# Editing a minibinder against a DinB superfamily protein

Target, a DinB superfamily protein: MTGADFKADLHTYLQDARDVLVWKLEGLSEYDIRRPLTPTGTNLLGLVKHLAGAEAWYFGAAFGRPFDGAPRLWFTGDTEPNGDLWARADETREELVGVYQRIRTHSDETIAALPLDAVGRLPVDPPKEITLHRVLTHMVAETQRHAGHADIVRELVDGATGQRVNGANMAPGDAEAWAEHRDRVERAAGEAGRRGR

Starting binder: GDEEWEKEKKEMEEKLKKMEERAKKEKDPKEKAFLESALKYYKILFDARFGPDSKKLTDTQRKYLQSVLDMFKKAFERQ

Here is the predicted structure of the unmutated complex.
């Protein structure tokens, strides 16, 4: 296998994760894509906004190709701490998803142009050198981790699981079957907890 | 207040000019590319902090943007 083969593999995994993130928004209302589903505010559209900023930072800034086609501050967390983790009411779904798609294209130009051992540098204190290989590995891991968060958040919103017509990790079942399964899981957890005290 | 904001803006403008001159004078192509990239991000942050829309910032947002702007400034000064 060559360096070009390794790069193509990493890029394929990145593309798969990126697509899941966008797909998890489909069919949901403006409220449901934004509302917090955990005590720390985890939400679907915020995951997309955050990953757009991460891509602009790691593939753009680190390699001397700053992305300037977005609301300017996403790459630094917006105008406030954690501001990249949620969408303001005036930030539309179309805008955020559109920017993410343009950033993906911009990142892919960087990936195509550089070998895996190309060295970039993040403008932080102290400056951090990082190879394209390390950036790709990091972004695959981060994007897939957030795709997993999106899977759980989407299920909490409307019960939909992550699979399309031909891809599920779970046995088929209707809402009643899943409720019965959940009850069995709860009963087992309760029993185990009583045995442990 | 307005006087503190104007003083900070003027100080940062002078630093921005020095950063631009350093990037222009840099002879090492890799270091020059790094400085030019960092400079683009610094200009974006500077405009957010001090530009026409800065009147809309809350005190919390202003302090946050200043802290990020300082981080980029320090990266420039470490050379």
């Amino acid at each position: 296998m060559t360096g070009a083969d390794f790069k193509a593999d990493l890029h394929t995994y990145l593309q798969d994760a990126r697509d899941v993130l966008v797909w998890k928004l489909e069919g949901l209302s403006e409220y449901d894509i934004r509302r917090p589903l955990t005590p720390t505010g985890t939400n679907l559209l915020g995951l997309v906004k955050h990953l757009a900023g991460a891509e602009a930072w790691y593939f753009g800034a680190a390699f001397g190709r700053p992305f300037d086609g977005a609301p300017r501050l996403w790459f630094t967390g917006d105008t406030e701490p954690n501001g990249d983790l949620w969408a303001r009411a005036d930030e539309t779904r179309e805008e955020l998803v559109g920017v993410y798609q343009r950033i993906r294209t911009h990142s892919d130009e960087t990936i195509a142009a550089l070998p895996l051992d190309a060295v970039g540098r993040l403008p932080v204190d102290p400056p951090k050198e990082i190879t394209l290989h390390r950036v790709l590995t990091h972004m695959v891991a981060e994007t897939q981790r957030h795709a997993g968060h999106a899977d759980i958040v989407r299920e909490l919103v409307d019960g939909a699981t992550g699979q399309r017509v031909n891809g599920a990790n779970m046995a088929p079942g209707d809402a009643e079957a899943w409720a019965e399964h959940r009850d069995r899981v709860e009963r087992a957890a309760g029993e185990a907890g009583r045995r442990g005290r | 207040g307005d006087e503190e904001w104007e003083k900070e803006k003027k100080e940062m403008e002078e630093k921005l000019k020095k950063m631009e001159e350093r990037a222009k004078k840099e002879k090492d192509p890799k270091e020059k590319a790094f400085l030019e990239s960092a400079l683009k991000y610094y200009k974006i942050l500077f405009d957010a902090r001090f530009g026409p829309d800065s009147k809309k910032l809350t005190d919390t947002q202003r302090k946050y943007l200043q802290s990020v702007l300082d981080m980029f400034k320090k990266a420039f000064e470490r050379q």

Every structure and effect described here comes from a computed prediction of the interface, not from measurement.

## 1. Positions 34, 64 and 72

Binder Phe34 rests on target Arg121 and Pro123, Tyr64 on target Thr79, Glu80 and Pro81, and Phe72 on target Trp57 and Pro123. What happens with tyrosine, phenylalanine and methionine, respectively, in their place?

Result: The candidate is predicted to bind worse and has no reliable pose. The starting design remains the current lead.

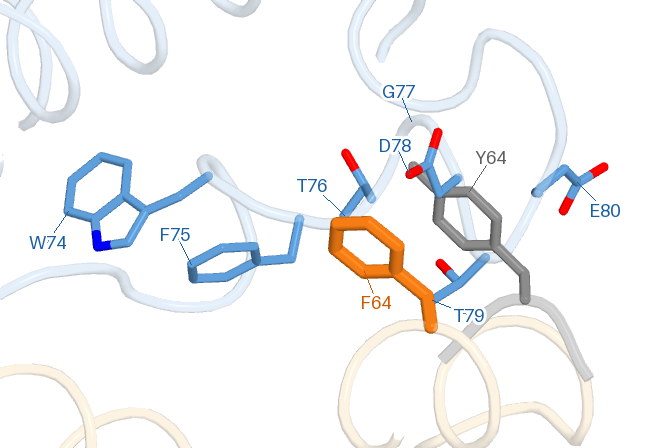
Phenylalanine in place of Tyr64 near target Thr79 and Glu80, with the old side chain gray, the new orange and target residues blue. Here and below, any dashes link polar atoms that lie close in one sampled model; the text follows the consensus of the predictions, so the two can differ.

## 2. Positions 48, 64 and 75

Binder Ala48 makes no steady contact, while Ala75 meets target Pro123 and Val124. What about glutamine in place of Ala48, isoleucine in place of Tyr64 and leucine in place of Ala75?

Result: The modelled interface deteriorates, and its placement is uncertain. Leucine may crowd a site that suits alanine.

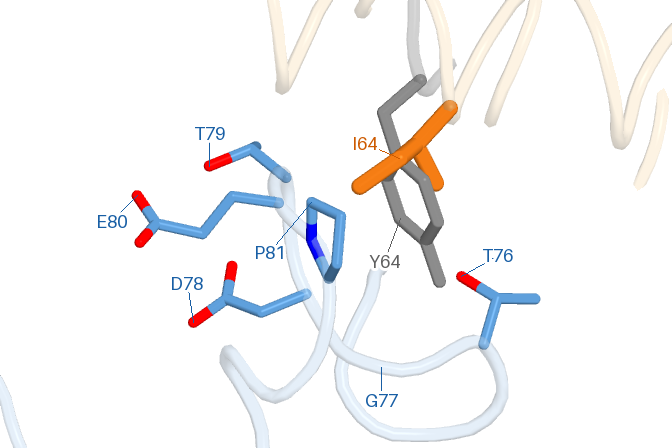
Isoleucine in place of Tyr64, overlaid on the lead's pose near target Thr79 and Pro81.

## 3. Positions 47, 48 and 78

Binder Arg78 forms a salt bridge with target Asp125, whereas Asp47 and Ala48 lack steady partners. How do serine in place of Asp47, methionine in place of Ala48 and lysine in place of Arg78 fare?

Result: This is a poorer predicted binder, with no dependable pose to explain why.

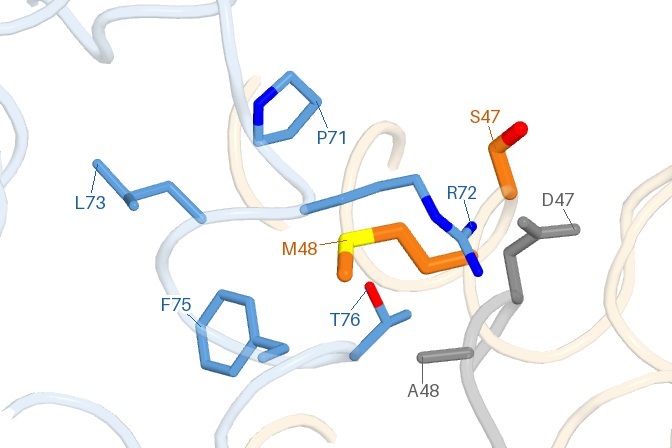
Serine and methionine in place of Asp47 and Ala48, near target Leu73 and Phe75.

## 4. Positions 40 and 45

On the binder's second helix, Lys40 touches target Pro66 and Leu45 touches target Thr76. What follows from leucine in place of Lys40 and valine in place of Leu45?

Result: The modelled interface improves greatly, making this the current lead. Both contacts persist, and Leu40 also reaches target Asp68. An uncharged side chain may suit the nonpolar proline ring, though neither edit is tested alone.

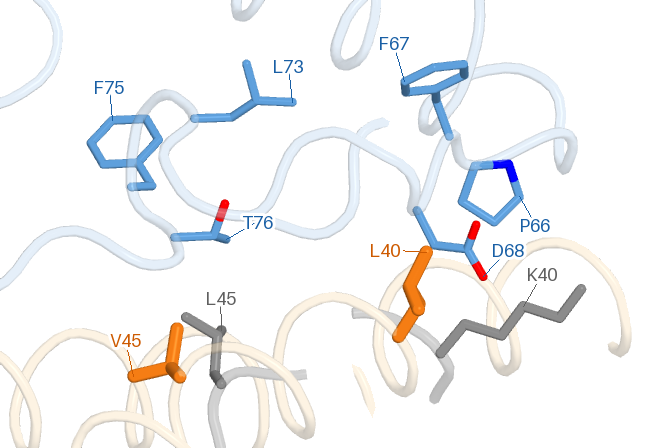
Leucine and valine in place of Lys40 and Leu45, near target Pro66, Asp68 and Thr76.

## 5. Positions 65, 74 and 78

On the binder's third helix, Leu65 grazes target Asp78 and Thr79, while Lys74 and Arg78 meet target Asp125. What about lysine in place of Leu65, leucine in place of Lys74 and glycine in place of Arg78?

Result: It is predicted to bind much worse, although Lys65 hydrogen-bonds to the backbone of target Gly77 and Asp78. Leu74 still touches Asp125, but Gly78 loses its contacts. Removing two positive charges beside that aspartate may be costly.

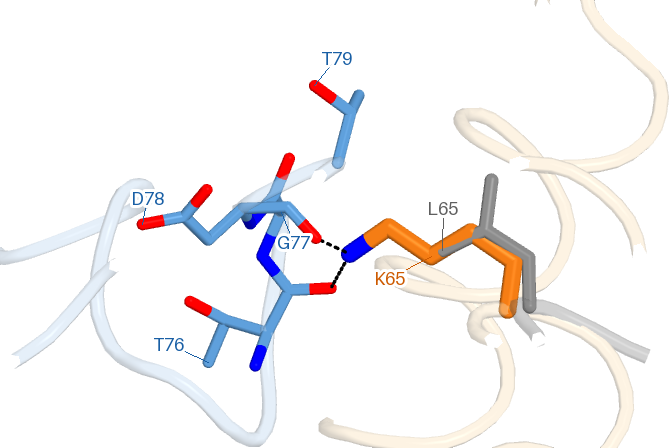
Lysine in place of Leu65, near target Gly77, Asp78 and Thr79.

## 6. Positions 34 and 45

Binder Phe34 now covers target Arg121, Pro123 and Pro127, and Val45 meets target Thr76. What do valine in place of Phe34 and leucine in place of Val45 do?

Result: The candidate is a far poorer predicted binder, lacking a reliable pose. Valine may be too small to span both prolines.

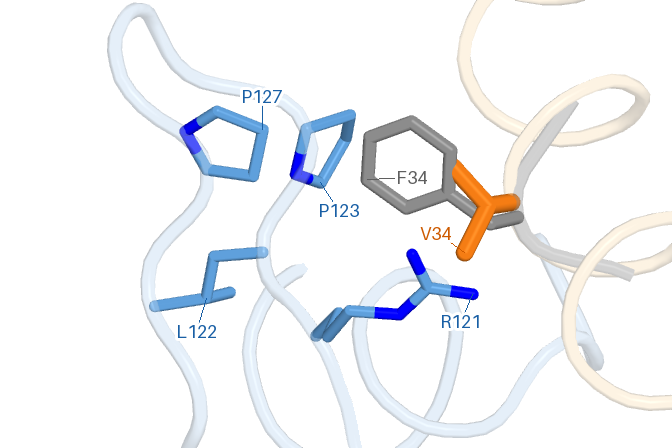
Valine in place of Phe34, overlaid on the lead's pose near target Arg121 and Pro123.

## 7. Positions 41 and 44

Binder Tyr41 lies against target Trp57, Ala61 and Thr76, the last shared with binder Ile44. What happens with isoleucine in place of Tyr41 and methionine in place of Ile44?

Result: The modelled interface deteriorates sharply, with no settled placement. This patch may need a broad aromatic ring.

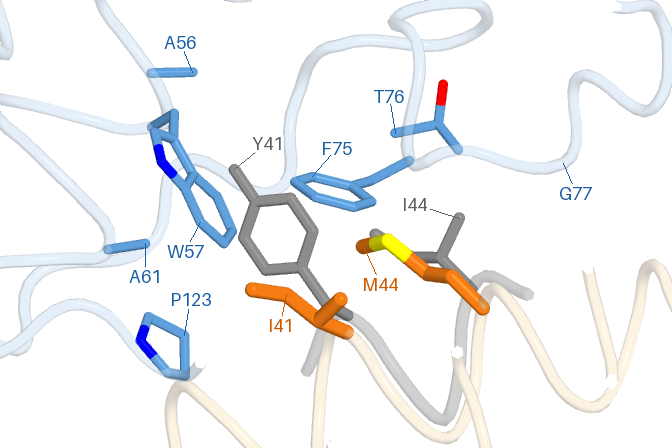
Isoleucine and methionine in place of Tyr41 and Ile44, near target Trp57 and Thr76.

## 8. Positions 34 and 65

Binder Phe34 sits against the target's prolines, and Leu65 brushes target Thr79. How do tyrosine in place of Phe34 and lysine in place of Leu65 fare?

Result: Predicted binding is much worse and the pose uncertain. Both edits appear in earlier setbacks, so either could be responsible.

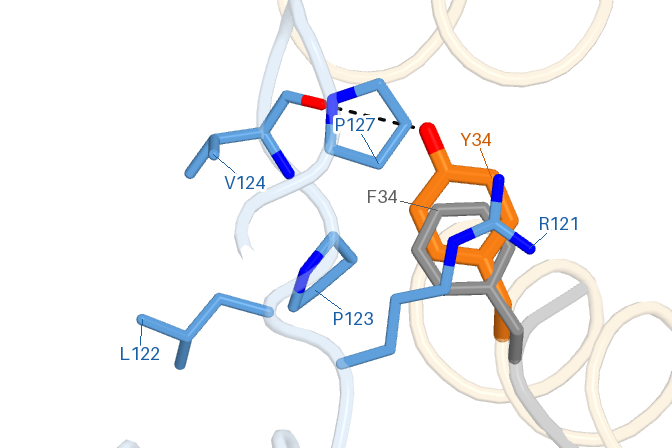
Tyrosine in place of Phe34, near target Arg121, Pro123 and Pro127.

## 9. Positions 57, 64 and 65

Binder Leu57, in a loop, joins Tyr64 and Leu65 around target Thr79. What about isoleucine in place of Leu57, asparagine in place of Tyr64 and lysine in place of Leu65?

Result: This is a much poorer predicted binder, without a trustworthy pose. Asparagine probably cannot cover the target loop as tyrosine does.

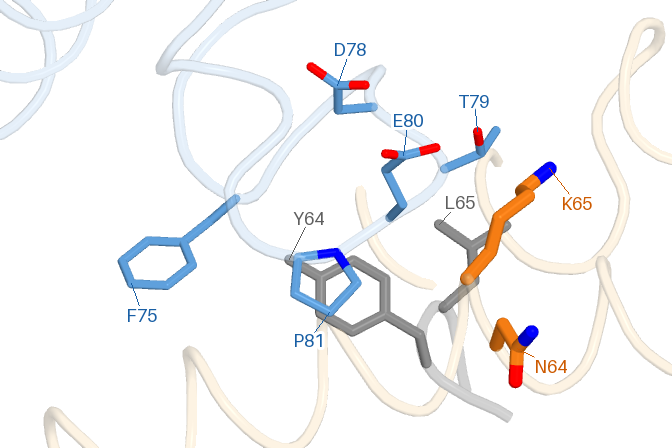
Asparagine and lysine in place of Tyr64 and Leu65, overlaid on the lead's pose near target Thr79 and Pro81.

## 10. Positions 31 and 41

Binder Glu31 forms a salt bridge with target Arg121, and Tyr41 meets target Trp57. What follows from aspartate in place of Glu31 and methionine in place of Tyr41?

Result: The modelled interface deteriorates severely and cannot be placed confidently. Flexible methionine may substitute poorly for a flat ring.

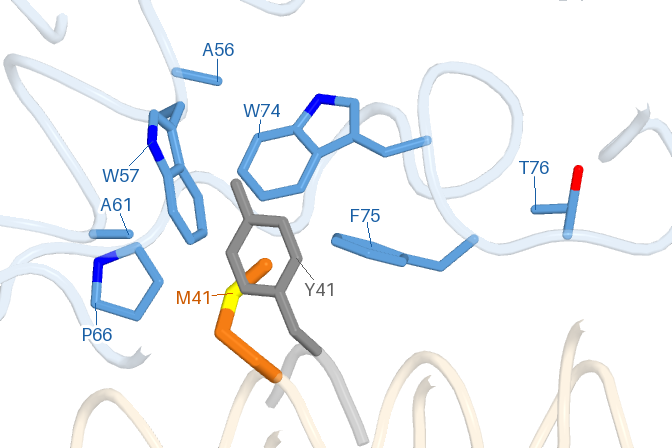
Methionine in place of Tyr41, near target Trp57 and Ala61.

## 11. Positions 31, 34 and 75

Binder Glu31, Phe34 and Ala75 all contact the target stretch beginning at Arg121. What happens with glycine, leucine and proline, respectively, in their place?

Result: The candidate is predicted to bind far worse, with no clear pose. Glycine and proline tend to destabilize helices, which may compound the ring's loss.

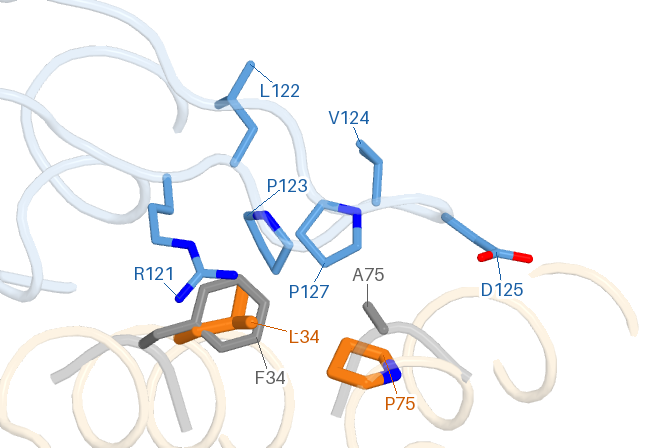
Leucine and proline in place of Phe34 and Ala75, near target Pro123 and Val124.

## 12. Position 68

Binder Val68 only skims target Phe75. What does lysine in place of Val68 do?

Result: This is a better predicted binder and becomes the current lead. Lys68 forms a salt bridge with target Asp78, likely because it supplies both reach and positive charge.

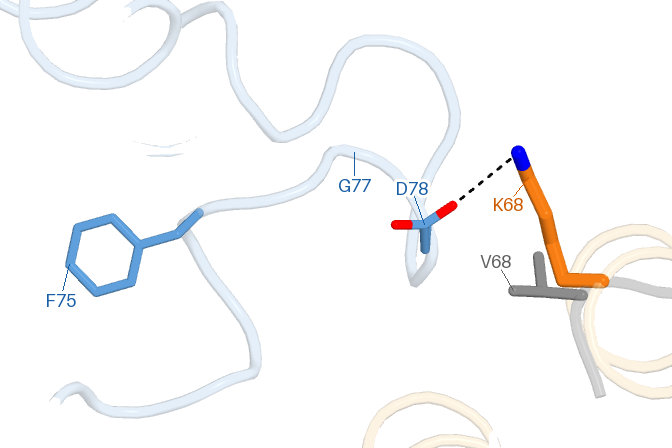
Lysine in place of Val68, near target Phe75 and Asp78.

## 13. Positions 36 and 41

Binder Glu36 grazes target Pro66, while Tyr41 contacts target Trp57, Ala61 and Thr76. How do glutamine in place of Glu36 and phenylalanine in place of Tyr41 fare?

Result: The modelled interface deteriorates. Gln36 has no steady partner, and Phe41 keeps Trp57 and Ala61 but loses Thr76, suggesting that tyrosine's hydroxyl contributes.

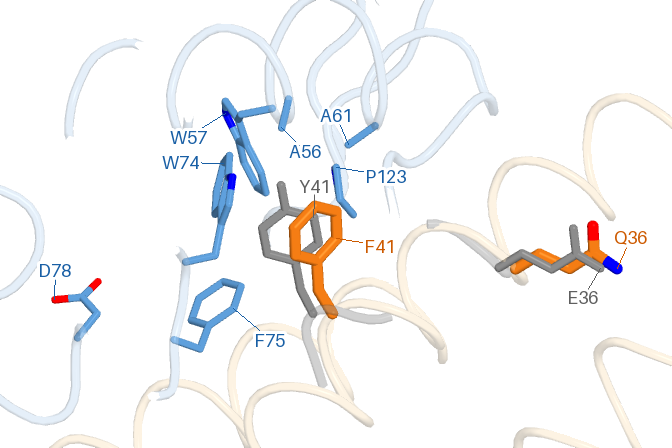
Glutamine and phenylalanine in place of Glu36 and Tyr41, with target Trp57 and Ala61.

## 14. Positions 64, 68 and 72

Binder Tyr64 now hydrogen-bonds to target Gly77's backbone, Lys68 pairs with target Asp78, and Phe72 meets target Trp57. What about phenylalanine, glutamate and histidine, respectively, in their place?

Result: It is predicted to bind much worse, and the pose is unreliable. Glutamate probably repels Asp78, and phenylalanine cannot make tyrosine's hydrogen bond.

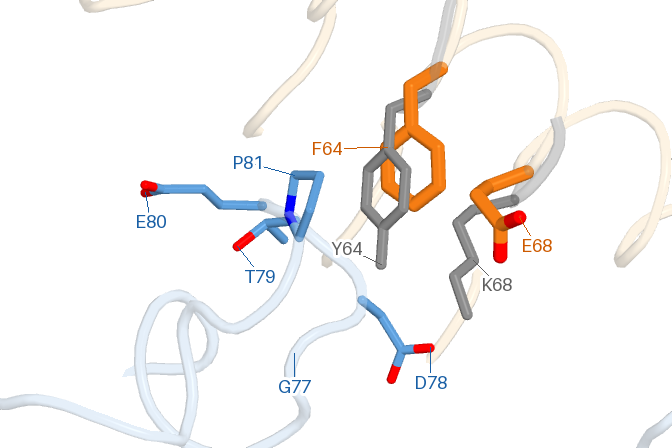
Phenylalanine and glutamate in place of Tyr64 and Lys68, overlaid on the lead's pose near target Gly77 and Asp78.

## 15. Positions 37, 44 and 78

Binder Ser37 hydrogen-bonds to target Ala61's backbone, Ile44 now touches target Arg72, and Arg78 no longer has a steady partner. What follows from valine in place of Ser37, glutamine in place of Ile44 and alanine in place of Arg78?

Result: The modelled interface improves, and this becomes the current lead. Val37 nestles against target Ala61, Gly64 and Pro66, Gln44 hydrogen-bonds to target Thr76, and Ala78 touches target Pro127. Each seems well matched in polarity, but their contributions cannot be separated.

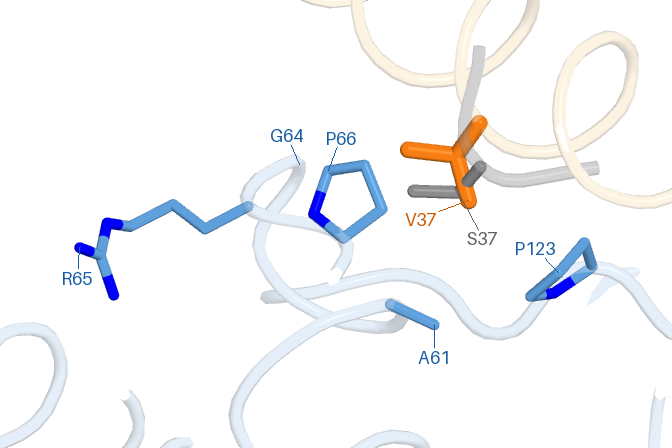
Valine in place of Ser37, near target Ala61, Gly64 and Pro66.

## 16. Positions 8, 22 and 72

Binder Glu8 and Arg22, on the first helix, lack steady contacts, while Phe72 meets target Trp57, Phe75 and Pro123. What about lysine in place of both Glu8 and Arg22, with tyrosine in place of Phe72?

Result: Predicted binding is about the same, so the current lead stays. Neither lysine engages the target. Tyr72 trades packing on target Phe75 for a hydrogen bond to its backbone, perhaps an even exchange.

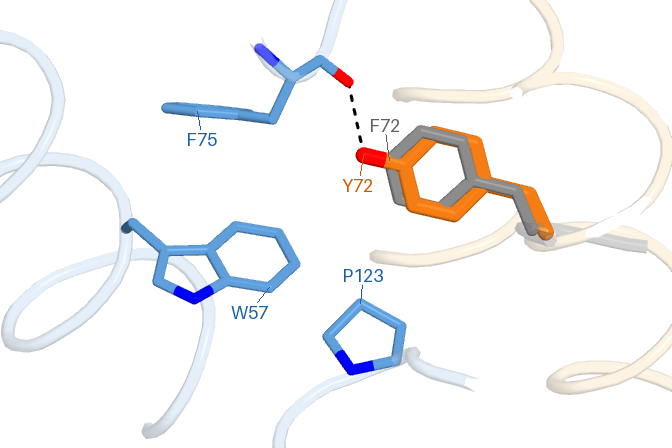
Tyrosine in place of Phe72, near target Trp57, Phe75 and Pro123.

## 17. Positions 31 and 59

Binder Glu31 pairs with target Arg121, and Asp59 has no steady partner. What do aspartate in place of Glu31 and proline in place of Asp59 do?

Result: The modelled interface holds level, and the current lead stands. Neither new residue makes steady contact, so the salt bridge appears dispensable. That points toward the Tyr41 edit as the problem in candidate 10.

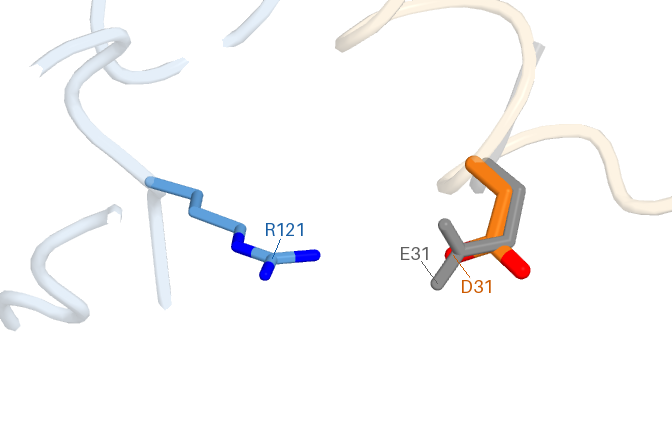
Aspartate in place of Glu31, near target Arg121.

## What this target wants

Candidate 15 is the best design, predicted to bind far better than the start and with a confidently modelled interface. It carries Val37, Leu40, Gln44, Val45, Lys68 and Ala78.

Final binder: GDEEWEKEKKEMEEKLKKMEERAKKEKDPKEKAFLEVALLYYKQVFDARFGPDSKKLTDTQRKYLQSKLDMFKKAFEAQ

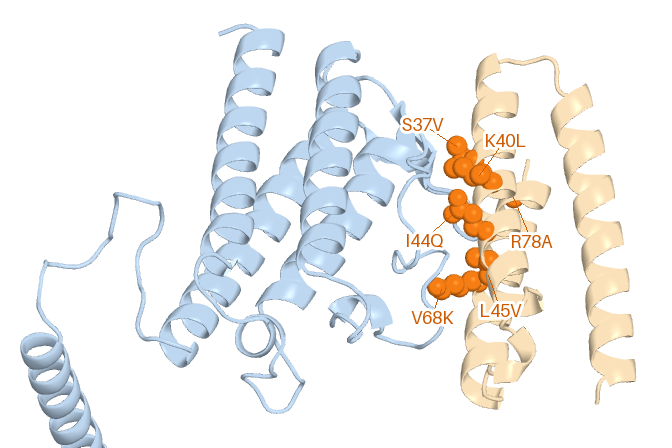
The final complex, with the target pale blue, the binder pale orange and side chains changed from the start as orange spheres.

The predictions favor an aromatic core on the binder: Phe34 against target Pro123 and Pro127, Tyr41 against target Trp57 and Thr76, Tyr64 along target Thr79 to Pro81, and phenylalanine or tyrosine at 72 beside target Trp57.

Around it, they favor nonpolar Val37 and Leu40 at target Pro66, Gln44 and Val45 at target Thr76, and small Ala75 beside target Pro123. The only individually isolated gain is binder Lys68, which in the final model hydrogen-bonds to the backbone of target Trp74 and Asp78.

They argue against removing the aromatic rings, or putting lysine at binder position 65, negative charge at 68, or leucine or proline at 75. These warnings all come from combined edits, so each remains an inference.